Biochemist: The target is bacterial xanthine-guanine phosphoribosyltransferase, a purine salvage enzyme.

Target sequence: MSDTDFSTHERFFVSWEELHRDTRKLAKRLLPAEQWQGAIAITRGGLIPAAIIARELNIRLIDTICIKTYDYQERGDSKIIKQCDTDGTRMLLIDDLVDTGKTARAVKSIVPNARFVTVYAKPEGRREVDDFIKEVPQDTWINFPWDMELNYSSPLVDRED

Starting binder, a 94-residue minibinder: GLEGMSPNEIVFELLRDAKEKGPEAKKDFFKIARAIDDHDEKTELLYKLAVIIQKYAGDKEKLFAEVDELIDEFGLEDKEVRDAVHRLVKALIQ

Backbone model:
Amino acid sequence: MSDTDFSTHERFFVSWEELHRDTRKLAKRLLPAEQWQGAIAITRGGLIPAAIIARELNIRLIDTICIKTYDYQERGDSKIIKQCDTDGTRMLLIDDLVDTGKTARAVKSIVPNARFVTVYAKPEGRREVDDFIKEVPQDTWINFPWDMELNYSSPLVDRED
Amino acid sequence: GLEGMSPNEIVFELLRDAKEKGPEAKKDFFKIARAIDDHDEKTELLYKLAVIIQKYAGDKEKLFAEVDELIDEFGLEDKEVRDAVHRLVKALIQ
């Protein structure tokens, strides 16, 4: 069984192999590669998908947009930490997932001419993305492979130093 | 307890606990989760909420004081979201 297990609508596990395979499928849909001058990763989730896509499409120009969806010091809307110096013309804009679309709308105002793609999409955000590989239910907790820690440590109060 | 669990695992346990309390607590969980679009940031919010509940379940007044500080830390200004946090916490300590 090679597919991500969606049988539990509350939890969705993505292995490294599945992420790689799905992202390569997305890259194939972005051919011919000559139409793209570069890629922009939305950090942090877009970094790994962008690396995979850029390798598959032989894209050397890779930039980032660093965004935080809240900042208690400024409260409210998404905060752009770092943006890039392009309007997105002939650029890919890449994230791992579009959820509600809030991040997508903020970033698209910065790079309006970019083609926005994600590996996965949830229904609320789907209309904000130009292409994606798999839709997952809106009320699903996603475990990306970089989210799964194998390290165990006791609470500080229980440790012997 | 939460010992030995990653933040993501802790959030899933919170979801499991909410699901056991009923469909309204589950709805509140996801209403809170949707308030923050970024996966890392929503994990941090929900992880911290789970830790606060575990630590202060026996002291209702302190519990809700800590919950309100967390709400402020993450800038959750929407009344519907703030109410969802309070309802979820109330359900989980019963």

Where does it sit?

Structural biologist: Across the target's Trp141 strand and nearby loops, including those bearing Glu10, Thr69 and Thr100. All structures and all effects on binding here are computed, not measured.

Biochemist: The first mutant is p.Glu73Thr, at a binder glutamate that grazes target Tyr72. Would the complex be more or less stable?

Structural biologist: About equally stable, by prediction. Threonine only brushes target Tyr70 and Asp71, so the position seems peripheral.

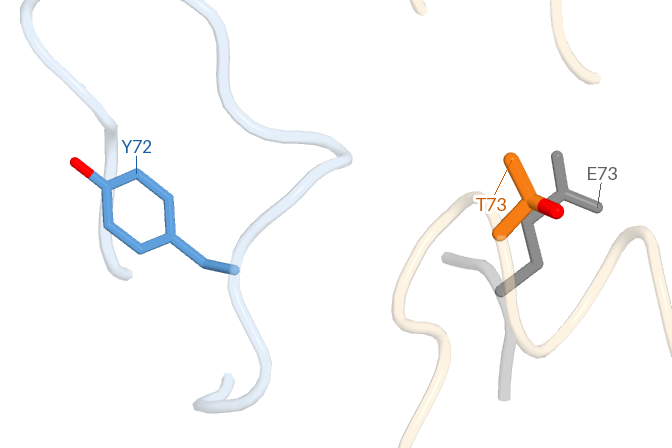
The p.Glu73Thr swap near target Tyr72, with the old side chain gray, the new one orange and target residues blue. Here and below, any dashes link polar atoms that lie close in one sampled model; some don't hold up in repeat predictions, and the text doesn't count them.

Biochemist: Binder Phe12 rests against target Arg11. Is the binder improved by p.Phe12Gln?

Structural biologist: It appears not; predicted binding holds steady. Glutamine hydrogen-bonds to target Arg11 and Asn143, perhaps just repaying the lost packing.

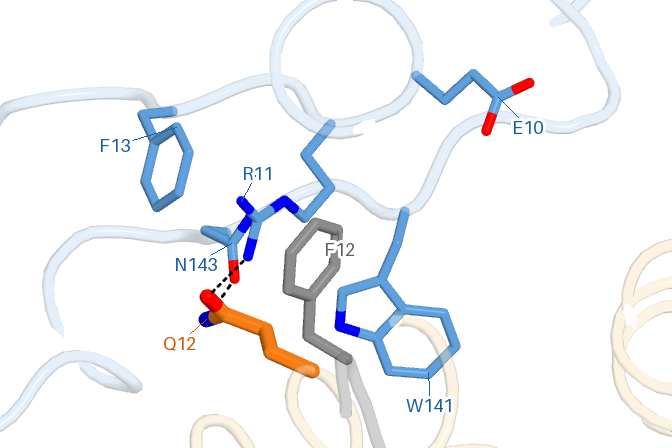
The p.Phe12Gln swap with target Arg11, Trp141 and Asn143.

Biochemist: Binder Leu15 packs against target Glu10. What is the expected outcome of p.Leu15Gln?

Structural biologist: Probably diminished binding. Glutamine hardly reaches target Glu10 or Trp141, and binder Lys26 stops packing on Glu10. Leucine's nonpolar bulk likely fills this space better.

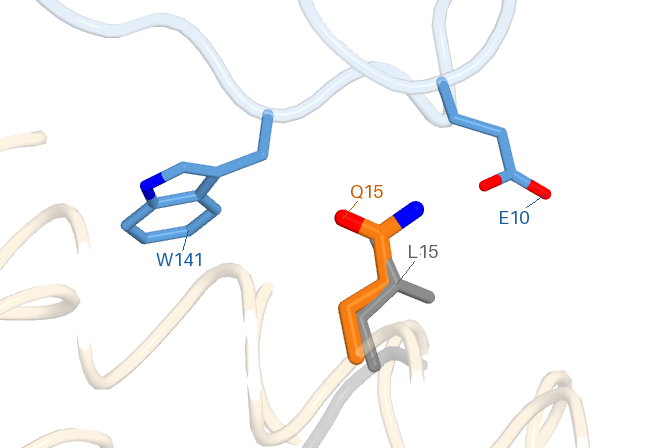
The p.Leu15Gln swap with target Glu10 and Trp141.

Biochemist: Binder Lys26 lies against target Glu10 in a salt bridge. Does p.Lys26Arg push affinity up or down?

Structural biologist: Neither direction, the model suggests. Arginine keeps that bridge and adds one to target Asp139, but exposed ion pairs often gain little over contact with water.

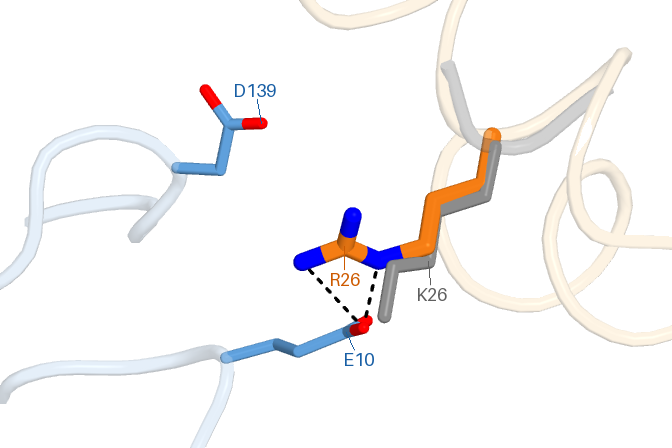
The p.Lys26Arg swap with target Glu10 and Asp139.

Biochemist: Binder Asp37, in a loop, hydrogen-bonds to the backbones and side chains of target Thr100 and Thr103, touches Thr69 and Lys102, and sits near the like-charged Asp99. Should p.Asp37Asn bind worse than the best design so far?

Structural biologist: Yes, it is predicted to. Asparagine holds only target Thr103. That loop apparently wants a charged carboxylate, whose oxygens both accept hydrogen bonds, despite Asp99 nearby.

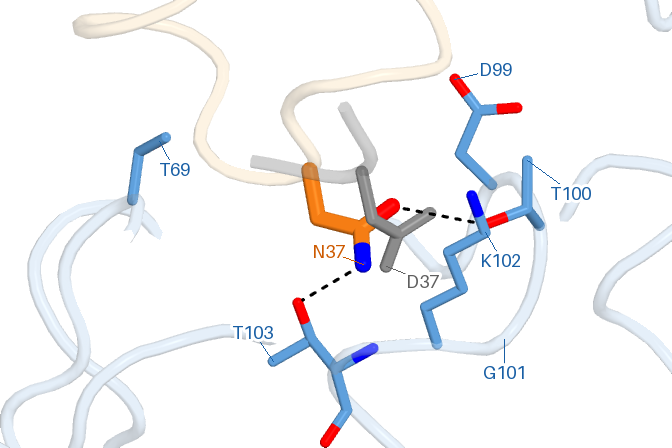
The p.Asp37Asn swap with target Thr69 and the loop from Asp99 to Thr103.

Biochemist: Binder Glu41 packs on target Lys68 and Tyr70 and hydrogen-bonds to Thr69, backbone included. What happens to the complex's stability with p.Glu41Asp?

Structural biologist: It is predicted to rise, making this the best design so far. Aspartate keeps those hydrogen bonds and nestles against target Thr69 and Tyr70. A shorter side chain may sacrifice less flexibility to make the same bonds.

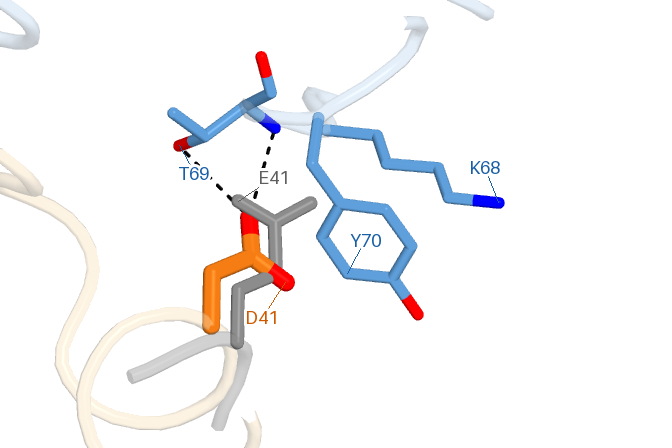
The p.Glu41Asp swap with target Lys68, Thr69 and Tyr70.

Biochemist: We carry Asp41 forward, then. Binder Phe29 packs on target Trp141. Does p.Phe29His improve things?

Structural biologist: It appears not; predicted binding worsens sharply. Histidine scarcely meets the tryptophan, the binder shifts, and its Asn8 loses hold of target Trp141 and Ile142. The smaller, more polar ring probably cannot anchor this hydrophobic contact.

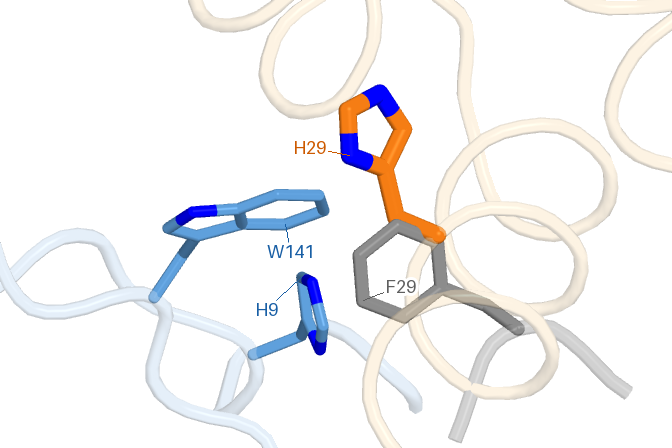
The p.Phe29His swap with target His9 and Trp141.

Biochemist: Binder Ile36 now leans on target Thr69. What should we expect from p.Ile36Val?

Structural biologist: Probably unchanged binding. Valine only skims that threonine, suggesting the contact contributes little.

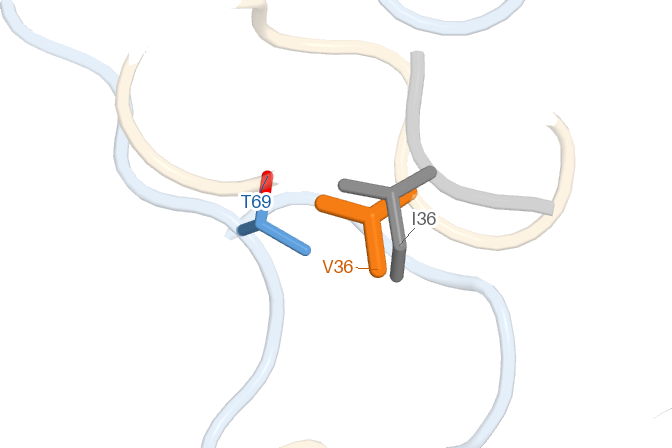
The p.Ile36Val swap with target Thr69.

Biochemist: Binder Lys42 forms a salt bridge with target Asp99 and lies along Trp141. Which way does p.Lys42Glu move affinity?

Structural biologist: Far down, in the prediction. The bridge disappears, glutamate hardly contacts Trp141, and the binder shifts position. Repulsion from target Asp99 plausibly compounds the lost packing.

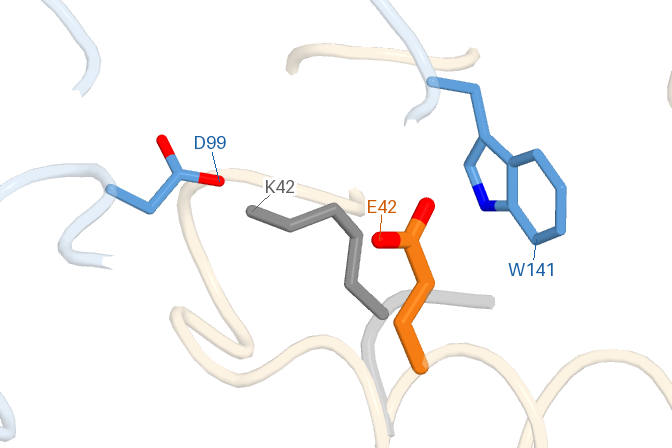
The p.Lys42Glu swap with target Asp99 and Trp141.

Biochemist: In the best design so far, binder Phe12 touches target Arg11 and Trp141. Should p.Phe12Asn bind worse?

Structural biologist: No, it is expected to bind better, and becomes the best design so far. Asparagine hydrogen-bonds to target Asn143, and binder His39 regains a bond to the backbone of target Ile142. Glutamine reached Asn143 without benefit, though before Asp41 was present, so the shorter amide may simply fit better.

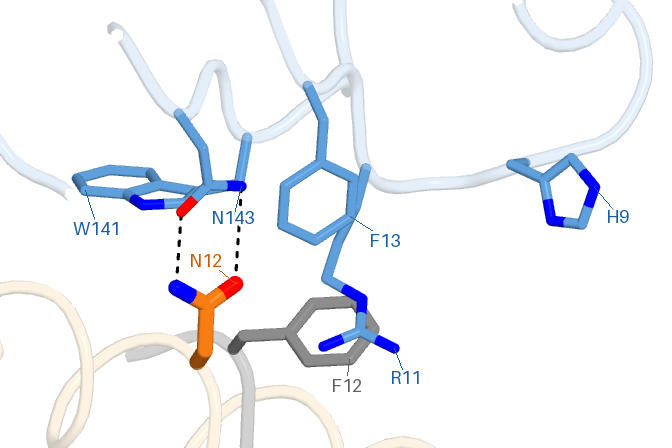
The p.Phe12Asn swap with target Arg11, Trp141 and Asn143.

Biochemist: Now we have Asn12 and Asp41. Binder Asp72 has no lasting target contact. Would p.Asp72Asn leave the complex more or less stable?

Structural biologist: Its computed stability is much the same. Asparagine finds no steady partner either, so this charge seems dispensable.

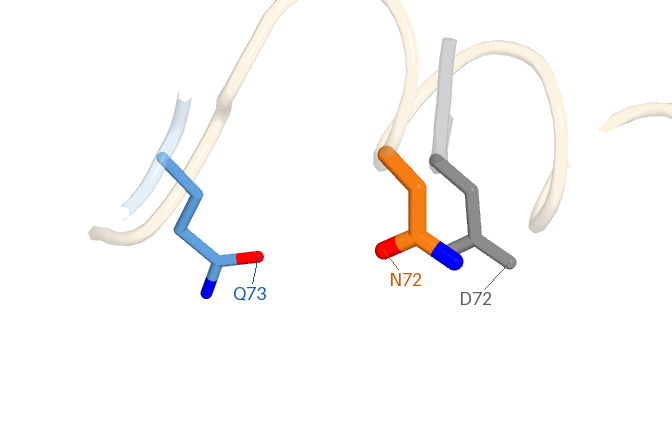
The p.Asp72Asn swap near target Gln73.

Biochemist: Binder Phe30 sits against target Glu10, Asp139 and Thr140. Is p.Phe30Tyr an improvement?

Structural biologist: Apparently not; modelled binding weakens. Tyrosine still packs on Asp139 and Thr140, but trades packing on Glu10 for a hydrogen bond to its backbone. Accommodating the hydroxyl may cost more than that bond returns.

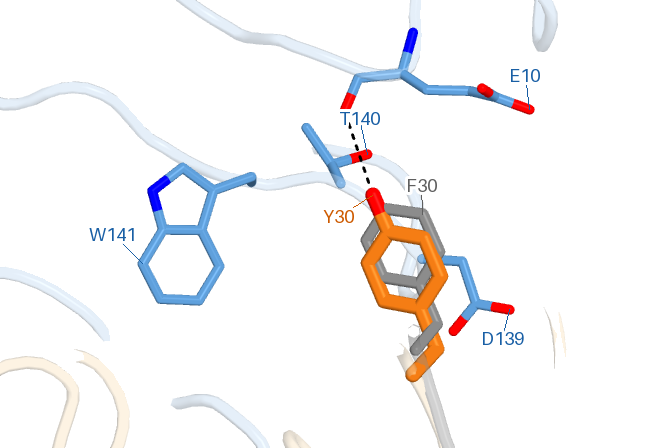
The p.Phe30Tyr swap with target Glu10, Asp139 and Thr140.

Biochemist: Binder Glu77, in a loop, packs against target Arg75 and pairs with its charge. What is the expected result of p.Glu77Phe?

Structural biologist: Probably no change in binding. The ring lies on target Tyr72 and Arg75, perhaps offsetting the lost salt bridge.

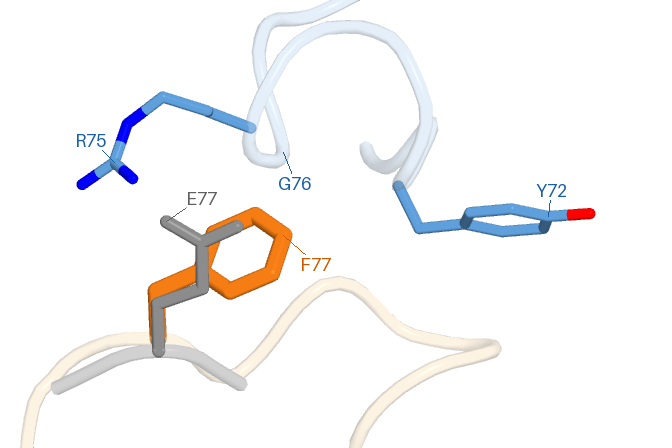
The p.Glu77Phe swap with target Tyr72 and Arg75.

Biochemist: Binder Phe74 just brushes target Tyr70. Does p.Phe74Tyr raise or lower affinity?

Structural biologist: Neither, as modelled. Tyrosine meets Tyr70 more fully, but this edge contact seems to count for little.

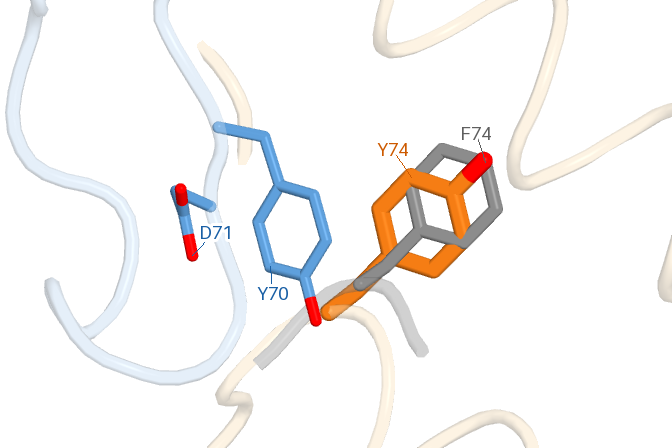
The p.Phe74Tyr swap with target Tyr70 and Asp71.

Biochemist: Take binder Glu77 again, still bridged to target Arg75. Should p.Glu77Trp bind worse than the best design so far?

Structural biologist: No, about the same is predicted. Tryptophan rests on Arg75. With an acid and two aromatics faring alike, the position looks permissive.

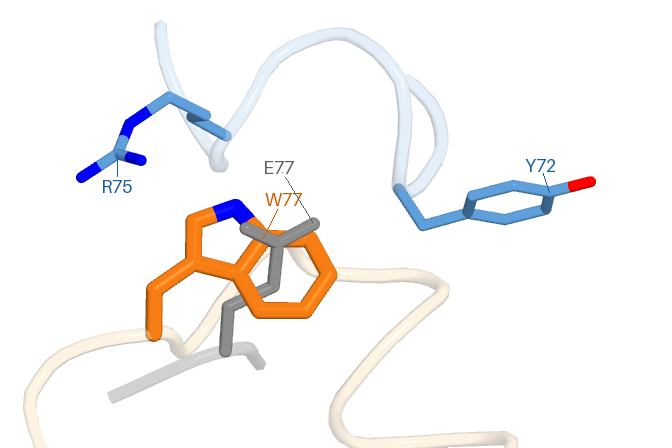
The p.Glu77Trp swap with target Tyr72 and Arg75.

Biochemist: Binder Leu76, in the same loop, makes no consistent target contact. Does the complex gain or lose stability with p.Leu76Phe?

Structural biologist: Neither is predicted. Phenylalanine also stays clear of the target, so its bulk presumably adds nothing.

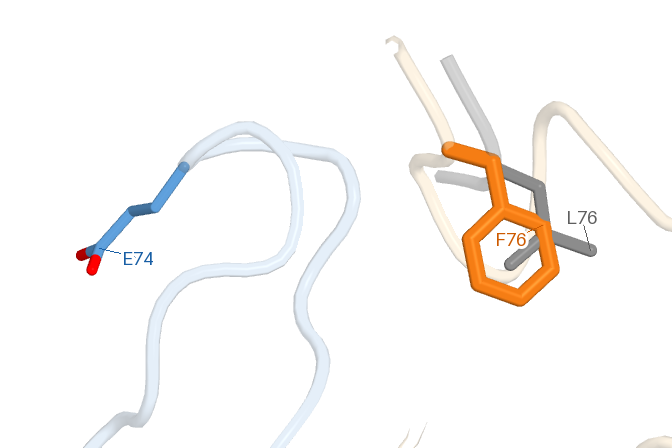
The p.Leu76Phe swap near target Glu74.

Biochemist: Binder Arg16, in the first helix, has no steady target partner. Is the binder improved by p.Arg16Asp?

Structural biologist: It appears so; predicted binding strengthens, and this becomes the best design so far. Aspartate forms a salt bridge with target Arg11, which binder Asn12 now hydrogen-bonds too. Reversing the charge likely turns mild repulsion into attraction and steadies that arginine.

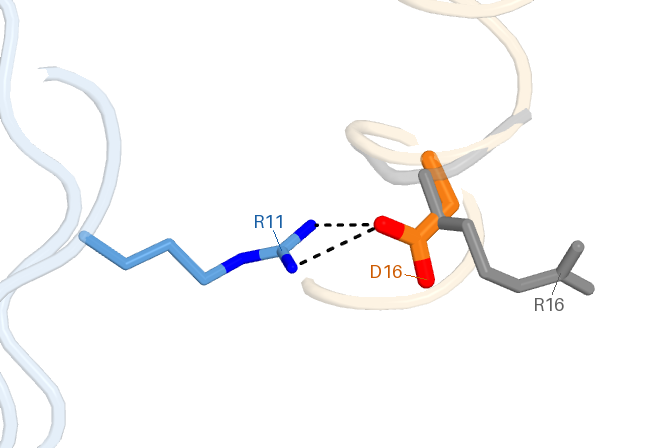
The p.Arg16Asp swap with target Arg11.

Biochemist: With Asp16 kept, binder Asp37 still hydrogen-bonds to target Thr100 and Thr103 and touches Lys102. What do you expect of p.Asp37Leu?

Structural biologist: Probably greatly diminished binding. Leucine packs on target Thr69, Lys102 and Thr103, but its side chain cannot hydrogen-bond. Together with the milder loss for asparagine, that suggests the hydrogen-bond network is what matters.

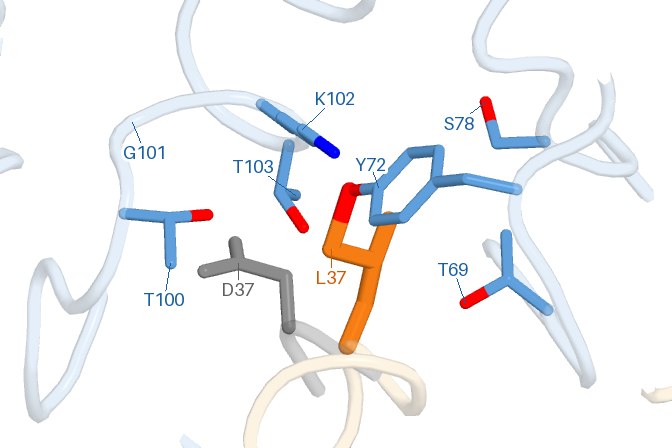
The p.Asp37Leu swap with target Thr69, Thr100, Lys102 and Thr103.

Biochemist: Which design comes out best overall?

Structural biologist: The one with p.Phe12Asn + p.Arg16Asp + p.Glu41Asp. It is predicted to bind far better than the starting binder, with a confidently modelled interface.

Final sequence: GLEGMSPNEIVNELLDDAKEKGPEAKKDFFKIARAIDDHDDKTELLYKLAVIIQKYAGDKEKLFAEVDELIDEFGLEDKEVRDAVHRLVKALIQ

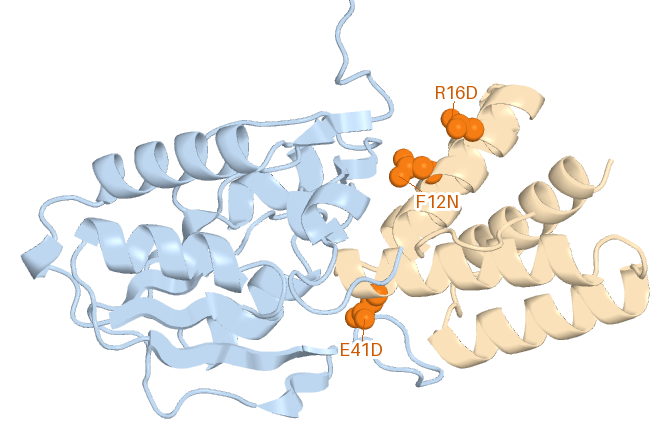
The final complex, with the target pale blue, the binder pale orange and the side chains that differ from the start as orange spheres.

Biochemist: So what does this target want from a binder?

Structural biologist: The predictions favor hydrophobic cover for target Trp141, with phenylalanine at binder position 29; binder Val11, His39, Thr43 and Leu46 also pack there, though untested. They favor binder Lys42 pairing with target Asp99, and binder Asp37 accepting hydrogen bonds from target Thr100 and Thr103.

Around those anchors, short polar binder side chains do well: Asp41 at target Thr69, Asn12 at Asn143 and Arg11, and Asp16 opposite Arg11. Near target Glu10, the models prefer binder Leu15 and Phe30, and accept lysine or arginine at 26.

They argue against removing the carboxylate at binder position 37, placing an acid at 42, or adding polarity at 15, 29 or 30. The swaps at binder positions 36, 72 to 74, 76 and 77 are tolerated but bring no predicted gain, even when they add contact.